Side-chain substitutions in a nanobody designed against a putative esterase from Eubacteriales

The target, a putative esterase or possibly one domain of it, had the sequence MIHETTLRARYGETDQMGIIYHPNYYVYFEIGRTEFLREMGGMSYKDMEDAGIMLPIVETHCRYRIPARYDDCLIVKTGIKDMTVARISFSYQLVRAEDGEILAEGETVSAFTNKEGRPVNLKKFNPEIYDKLFSFKTKAV

The starting nanobody had the sequence QVQLVESGGGLVQAEGSLRLSCLVSGDLVLFATYGWYRQAPGKQREFVARIVSSTLSAYADSVRGRFTISKDNSKKTLYLQMGSLQPEDTAVYYCRLEQERDYWGQGTQVTVSS

The predicted pose of the binder on its target:
Amino acid sequence: MIHETTLRARYGETDQMGIIYHPNYYVYFEIGRTEFLREMGGMSYKDMEDAGIMLPIVETHCRYRIPARYDDCLIVKTGIKDMTVARISFSYQLVRAEDGEILAEGETVSAFTNKEGRPVNLKKFNPEIYDKLFSFKTKAV
Amino acid sequence: QVQLVESGGGLVQAEGSLRLSCLVSGDLVLFATYGWYRQAPGKQREFVARIVSSTLSAYADSVRGRFTISKDNSKKTLYLQMGSLQPEDTAVYYCRLEQERDYWGQGTQVTVSS
């Protein structure tokens, strides 16, 4: 399952080189991940927290291919790459809407924890949420 | 491994239409970019069309308004509907899929007679 989020790169997100500053790509990925959960999972990130499930990031990766620039219309393509009872990985592709060029590719890995930050087995802790998220592990097509 | 097989090329008169098909098989990853390219004799391969998103496609200026790219996920087939064909559209047309690497089909010849 792939979710597509559209956003516009902003003037304030640029760096001294006149391109989008590299950490802002992770903000774009966060927007995509949050909207994926809302639309595909039927629950916001906040709803998951209210159910006692936290999703701390344990790894991030980004490969920068073509610089994004101020005022580019960007599409963040987001999907679940992999999921276990303990972790969930999201994959991202940042695409420029005008020409379809791939600007960046990314991945984030989150652990499932309770509110105290202790790891949980999500299938045991909340089988309904686990089964829902697992159903959205997508094959490309 | 991914395989791309083009079909639907042939000889057509100017102002005619053709529909190219590209059957996609093999192991696809989460993100794949689908497009059409062409190569006329003695020229470099050039971009024709690309699917950008679920709602957007991009086209080379030379084909904009005459060609339409689409994909049927249930048939695993990428299409290029070509209308108002001109002799300058004569080329070998290639299906391209980009994921962890570029995959190309064998090509299908399109010849537009005047």

Residues were numbered sequentially along each chain, not by an antibody scheme. The site comprised target strand residues, including Glu4, Ile75, Lys77 to Gly79 and Ser91 to Gln93, together with the loop from Ala97 to Ile102 and the C-terminal tail. The nanobody engaged it mainly through its first two binding loops, CDR1 and CDR2. All structures and outcomes reported here were computed predictions, unverified by experiment.

Every substitution was made in the nanobody, and each candidate was built on and compared with the baseline, the best design up to that point.

1. Ser53→Thr altered a CDR2 residue that only grazed target Glu4, Ile75 and Lys77. As far as binding was concerned, the substitution was predicted to be detrimental. The variant could not be placed reliably on the target. Threonine's extra methyl group may have been hard to accommodate, but no contacts were available to confirm this.

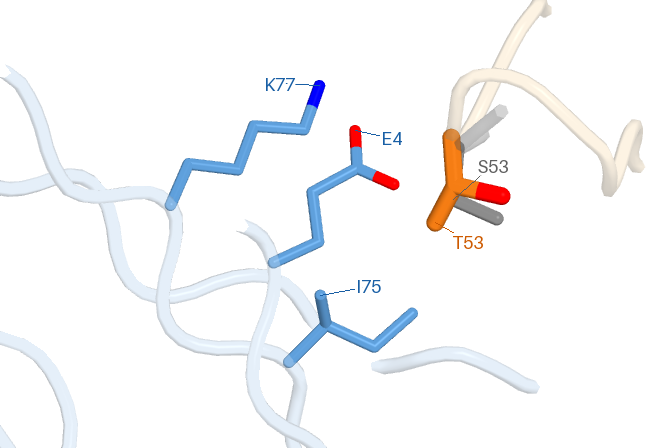
Ser53→Thr is shown by target Glu4, Ile75 and Lys77, with the old side chain gray, the new one orange and target residues blue. The close-ups each come from a single predicted structure, whose polar contacts are dashed; a bond that most other predictions lack is treated as absent in the text.

2. Ala32→Pro replaced a CDR1 residue with no persistent target contact. Predicted binding surpassed that of the baseline, and Pro32 was carried forward. The proline merely brushed target Val141, but neighbouring Phe31 gained a backbone hydrogen bond to target Gln93. Nanobody Leu30 exchanged target Ile2 for Lys81, and Leu28 lost target Ala140. Because proline restricts the backbone, it may have held CDR1 in a favorable shape.

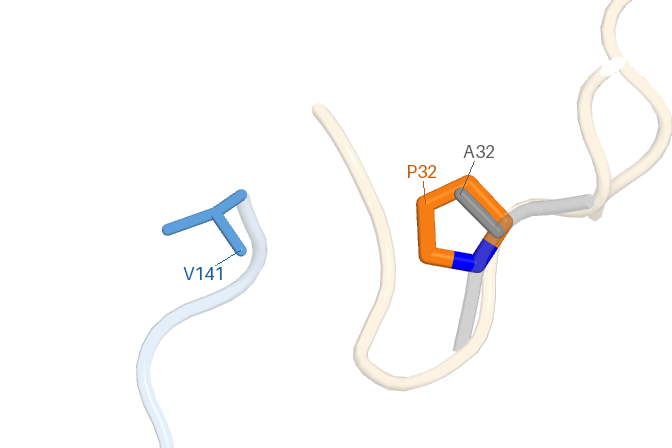
Ala32→Pro is shown beside target Val141.

3. Tyr34→Trp and Ser54→Asn were combined. In CDR1, Tyr34 had hydrogen-bonded to the backbone of target Val141, while in CDR2, Ser54 had made two hydrogen bonds to target Glu4. The pair weakened predicted binding and was discarded. Trp34 found no lasting contact, and Asn54 packed against Glu4 but kept only the backbone bond. Nanobody Arg50 and Val52 also lost contacts with the target's 97–102 loop. Removing either hydroxyl group could have been responsible.

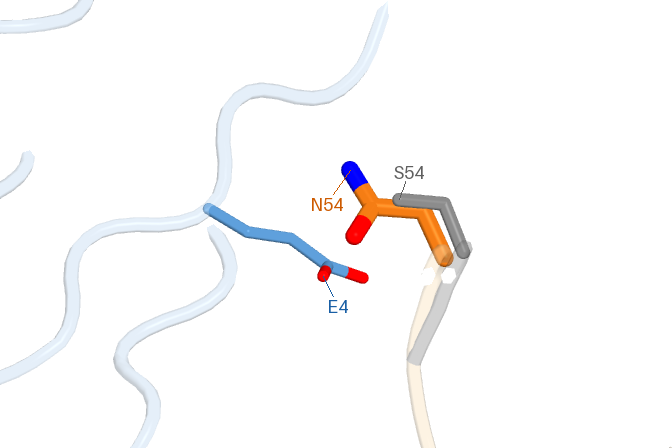
Ser54→Asn is shown beside target Glu4.

4. Leu28→Trp and Leu30→Tyr changed two CDR1 leucines, the first resting on target Val141 and the second on target Lys81 and Thr138. With both substitutions, the nanobody was expected to bind far less tightly. No dependable arrangement of the complex emerged. Two aromatic rings may have crowded the target's tail, although their effects could not be separated.

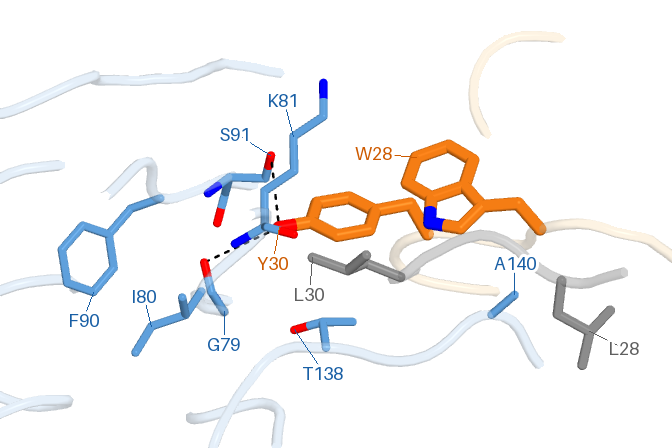
Leu30→Tyr and Leu28→Trp are shown with target Gly79 to Lys81, Phe90, Ser91, Thr138 and Ala140.

5. Val29→Trp enlarged a CDR1 residue in marginal contact with target Ala140. The variant showed poorer predicted binding. Trp29 formed no stable contact, Leu30 shifted from target Lys81 to Ile2, and nanobody Arg50 lost target Gly100 and its salt bridge to Glu101. The large ring apparently disturbed the interface while adding nothing to it.

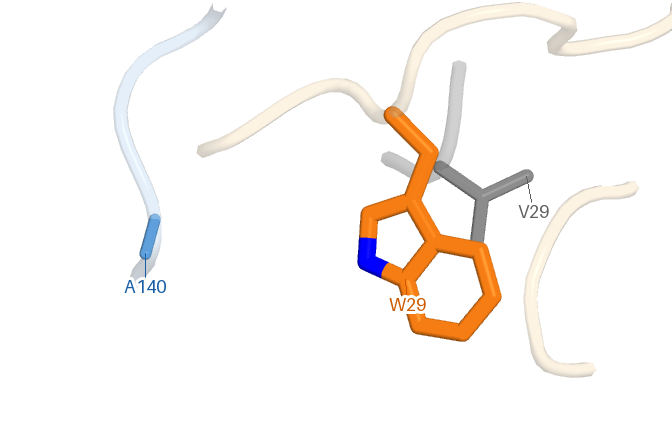
Val29→Trp is shown near target Ala140.

6. Leu28→Val in CDR1 was paired with Leu56→Phe in CDR2, where the leucines had lain against target Val141 and Ala97, respectively. This candidate was judged likely to bind much more loosely than the baseline. Both contacts survived, Phe56 also reached target Ile75, and framework Lys76 of the nanobody met Val141. Leu30 and Arg50 changed partners or lost them as in the preceding candidate. These contacts did not explain so large a decline or assign it to either substitution.

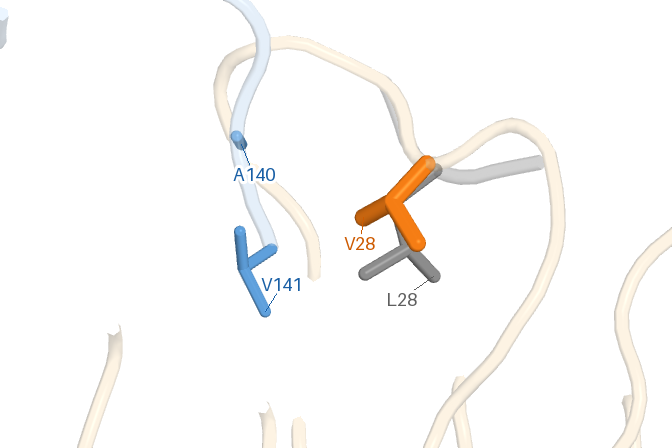
Leu28→Val is shown with target Ala140 and Val141.

7. Phe31→Tyr was combined with Ser53→Gly. Phe31 of CDR1 had packed against target Ile2, Lys77, Thr78, Ser91, Tyr92 and Gln93, whereas Ser53 lay only lightly against the target. For predicted binding, the combination was severely detrimental, and its position on the target was uncertain. The added hydroxyl may have fitted poorly at the phenylalanine's site, or glycine may have loosened CDR2.

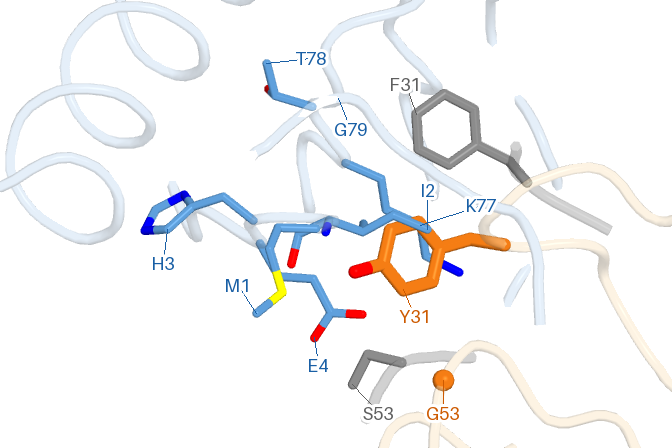
Phe31→Tyr and Ser53→Gly, laid onto the earlier design's pose, are shown with target Met1 to Glu4 and Lys77 to Gly79.

8. Thr33→Gln lengthened a CDR1 residue that scarcely reached target Gln93 and Ile102. Computed binding exceeded that of the baseline, and the variant took its place. Gln33 hydrogen-bonded to the backbone of target Gly100 and packed against Ile102, suggesting that the longer polar side chain spanned a gap that threonine could not. The gain came despite loss of the salt bridge from nanobody Arg50 to target Glu101.

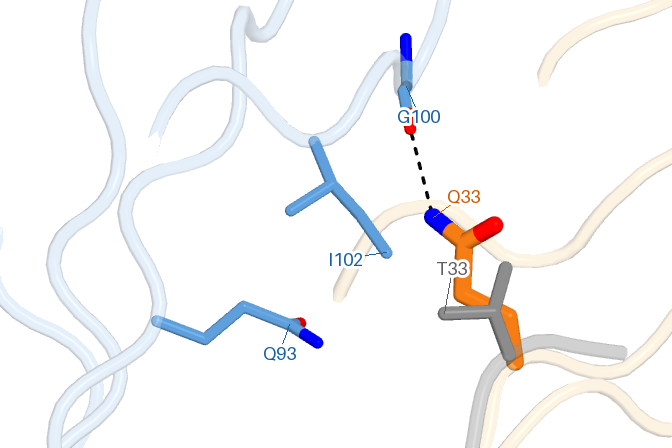
Thr33→Gln is shown with target Gln93, Gly100 and Ile102.

9. Phe31→Val and Ser53→Asn revisited the aromatic residue on the target's strands and the serine near target Glu4, Ile75 and Lys77. Together they greatly weakened predicted binding, leaving no trustworthy model of the complex. Valine probably could not cover the surface occupied by the ring. However, every replacement of Ser53 had left the placement uncertain, so Asn53 could also have contributed.

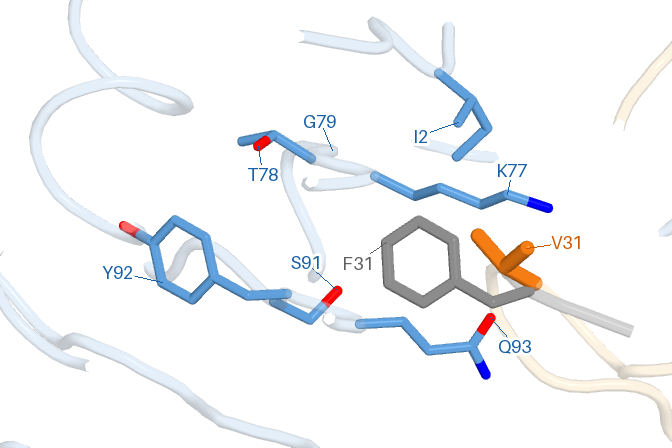
Phe31→Val is shown with target Ile2, Lys77 to Gly79 and Ser91 to Gln93.

10. Phe31→Trp changed the same residue alone, with its broad packing on the strands and its backbone bond to target Gln93. With tryptophan, the nanobody was expected to bind much less tightly. Trp31 nevertheless kept all these contacts and added target Gly79. Nanobody Arg50 regained its salt bridge, while Tyr34 stopped packing on target Val141. The contacts hardly accounted for the loss, although the results at position 31 were all consistent with a site closely matched to phenylalanine.

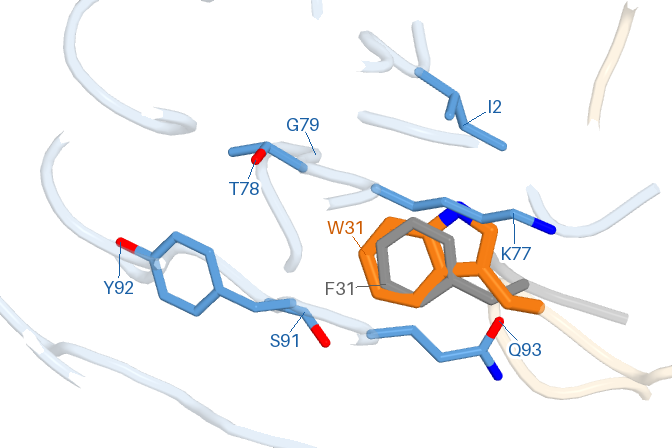
Phe31→Trp is shown with target Ile2, Lys77 to Gly79 and Ser91 to Gln93.

11. Arg50→Val and Leu56→Lys both lay in CDR2. Arg50 had hydrogen-bonded to the backbone of target Asp99 and packed on Gly100, and Leu56 had rested on target Ala97. The variant showed better predicted binding and became the baseline. Val50 only skimmed Asp99 and Gly100, while Lys56 still packed on Ala97, so no new contact explained the gain. Lysine may have suited this acidic loop, or valine may have spared the cost of ordering a flexible arginine, but neither was tested alone.

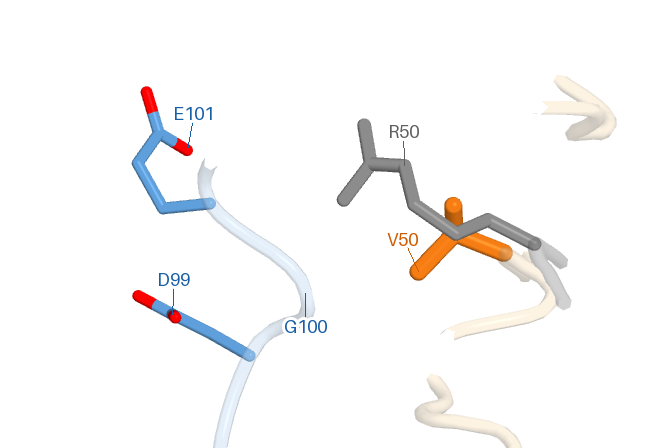
Arg50→Val is shown with target Asp99, Gly100 and Glu101.

12. Ala58→Val enlarged a CDR2 residue lying against target Asp99. The candidate was likely to bind on a par with the baseline and was not adopted. Val58 kept the same partner, while nanobody Val52 lost target Ala97. The additional nonpolar bulk presumably had little to gain beside an aspartate.

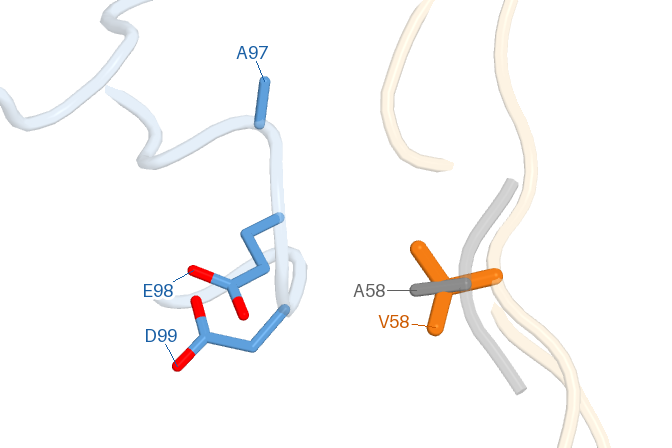
Ala58→Val is shown with target Ala97, Glu98 and Asp99.

13. Val29→Glu and Leu30→Ile changed adjacent CDR1 residues, the valine just reaching target Ala140 and the leucine packing on target Gly79 and Thr138. In terms of predicted binding, the pair was about neutral, and the baseline stood. Glu29 remained peripheral, and Ile30 kept Thr138 while trading Gly79 for target Lys81. The pair was probably tolerated because position 29 contributed little and isoleucine preserved leucine's size and hydrophobicity.

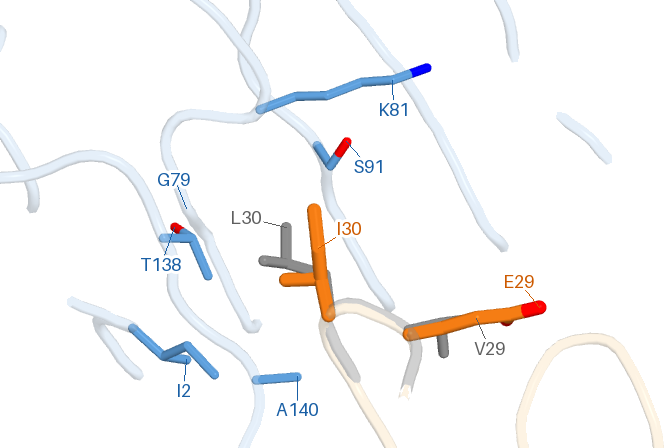
Leu30→Ile and Val29→Glu are shown with target Ile2, Gly79, Lys81, Ser91, Thr138 and Ala140.

14. Val52→Phe replaced a CDR2 residue that packed on target Ala97 and Gly100 and made a backbone hydrogen bond to target Lys77. Modelled binding trailed far behind that of the baseline. Phe52 retained these interactions and added target Ile75, Val95 and Asp99, but nanobody Ala58 lost its contact with Asp99. The ring may have wedged CDR2 away from the target loop despite touching more residues.

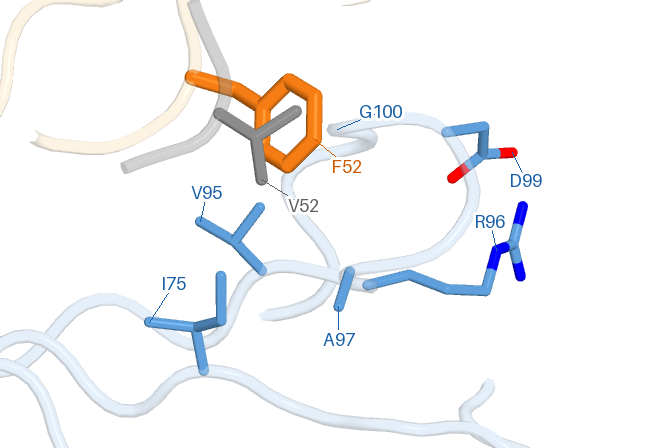
Val52→Phe is shown with target Ile75, Val95 to Ala97, Asp99 and Gly100.

15. Leu30→Tyr, this time alone, replaced the CDR1 leucine on target Gly79 and Thr138. It weakened predicted binding and was not retained. Tyr30 packed on target Lys81, Thr138 and Ala140, while nanobody Tyr34 ceased to pack on target Val141. As suspected in the fourth candidate, an aromatic ring here may have unsettled the fit against the tail.

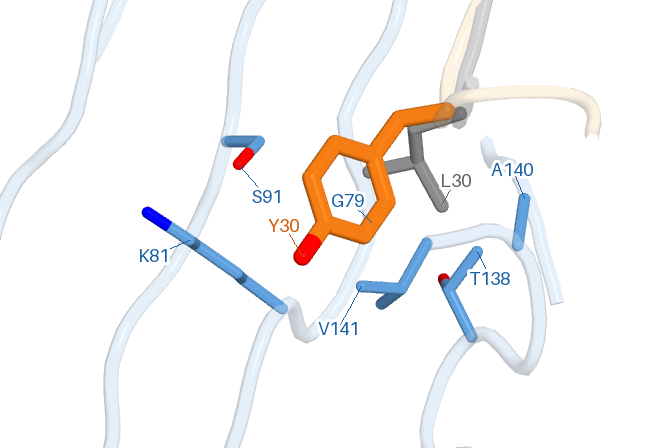
Leu30→Tyr is shown with target Gly79, Lys81, Ser91, Thr138, Ala140 and Val141.

The best design was the eleventh candidate, carrying Ala32→Pro, Thr33→Gln, Arg50→Val and Leu56→Lys. It was predicted to bind far better than the starting nanobody, although its interface was modelled with only moderate confidence. Its sequence was QVQLVESGGGLVQAEGSLRLSCLVSGDLVLFPQYGWYRQAPGKQREFVAVIVSSTKSAYADSVRGRFTISKDNSKKTLYLQMGSLQPEDTAVYYCRLEQERDYWGQGTQVTVSS

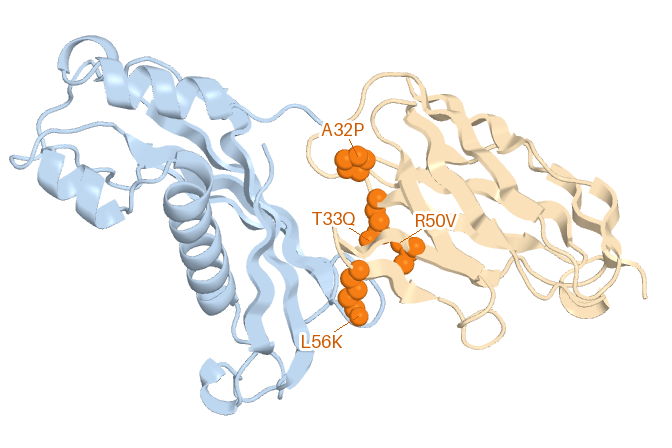
The final complex is shown with the target pale blue, the nanobody pale orange and the side chains that differ from the start as orange spheres.

In CDR1, the predictions favored phenylalanine at 31 against the target's strands, proline at 32, and glutamine at 33 to reach the backbone of target Gly100. Along the target's tail, they favored aliphatic side chains at nanobody positions 28 and 30, with Tyr34 bonding to target Val141. In CDR2, they favored a compact valine at 52 and serines at 53 and 54, the latter bonding to target Glu4. Val50 and Lys56 were supported only as a pair, and position 58 accepted alanine or valine. Nanobody Asn73 on target Val141 and the salt bridge from nanobody Glu98 to target Arg65 completed the interface but were never varied. Above all, the predictions argued against new or larger aromatic rings, since every candidate containing one was expected to bind more weakly, even when it touched more of the target.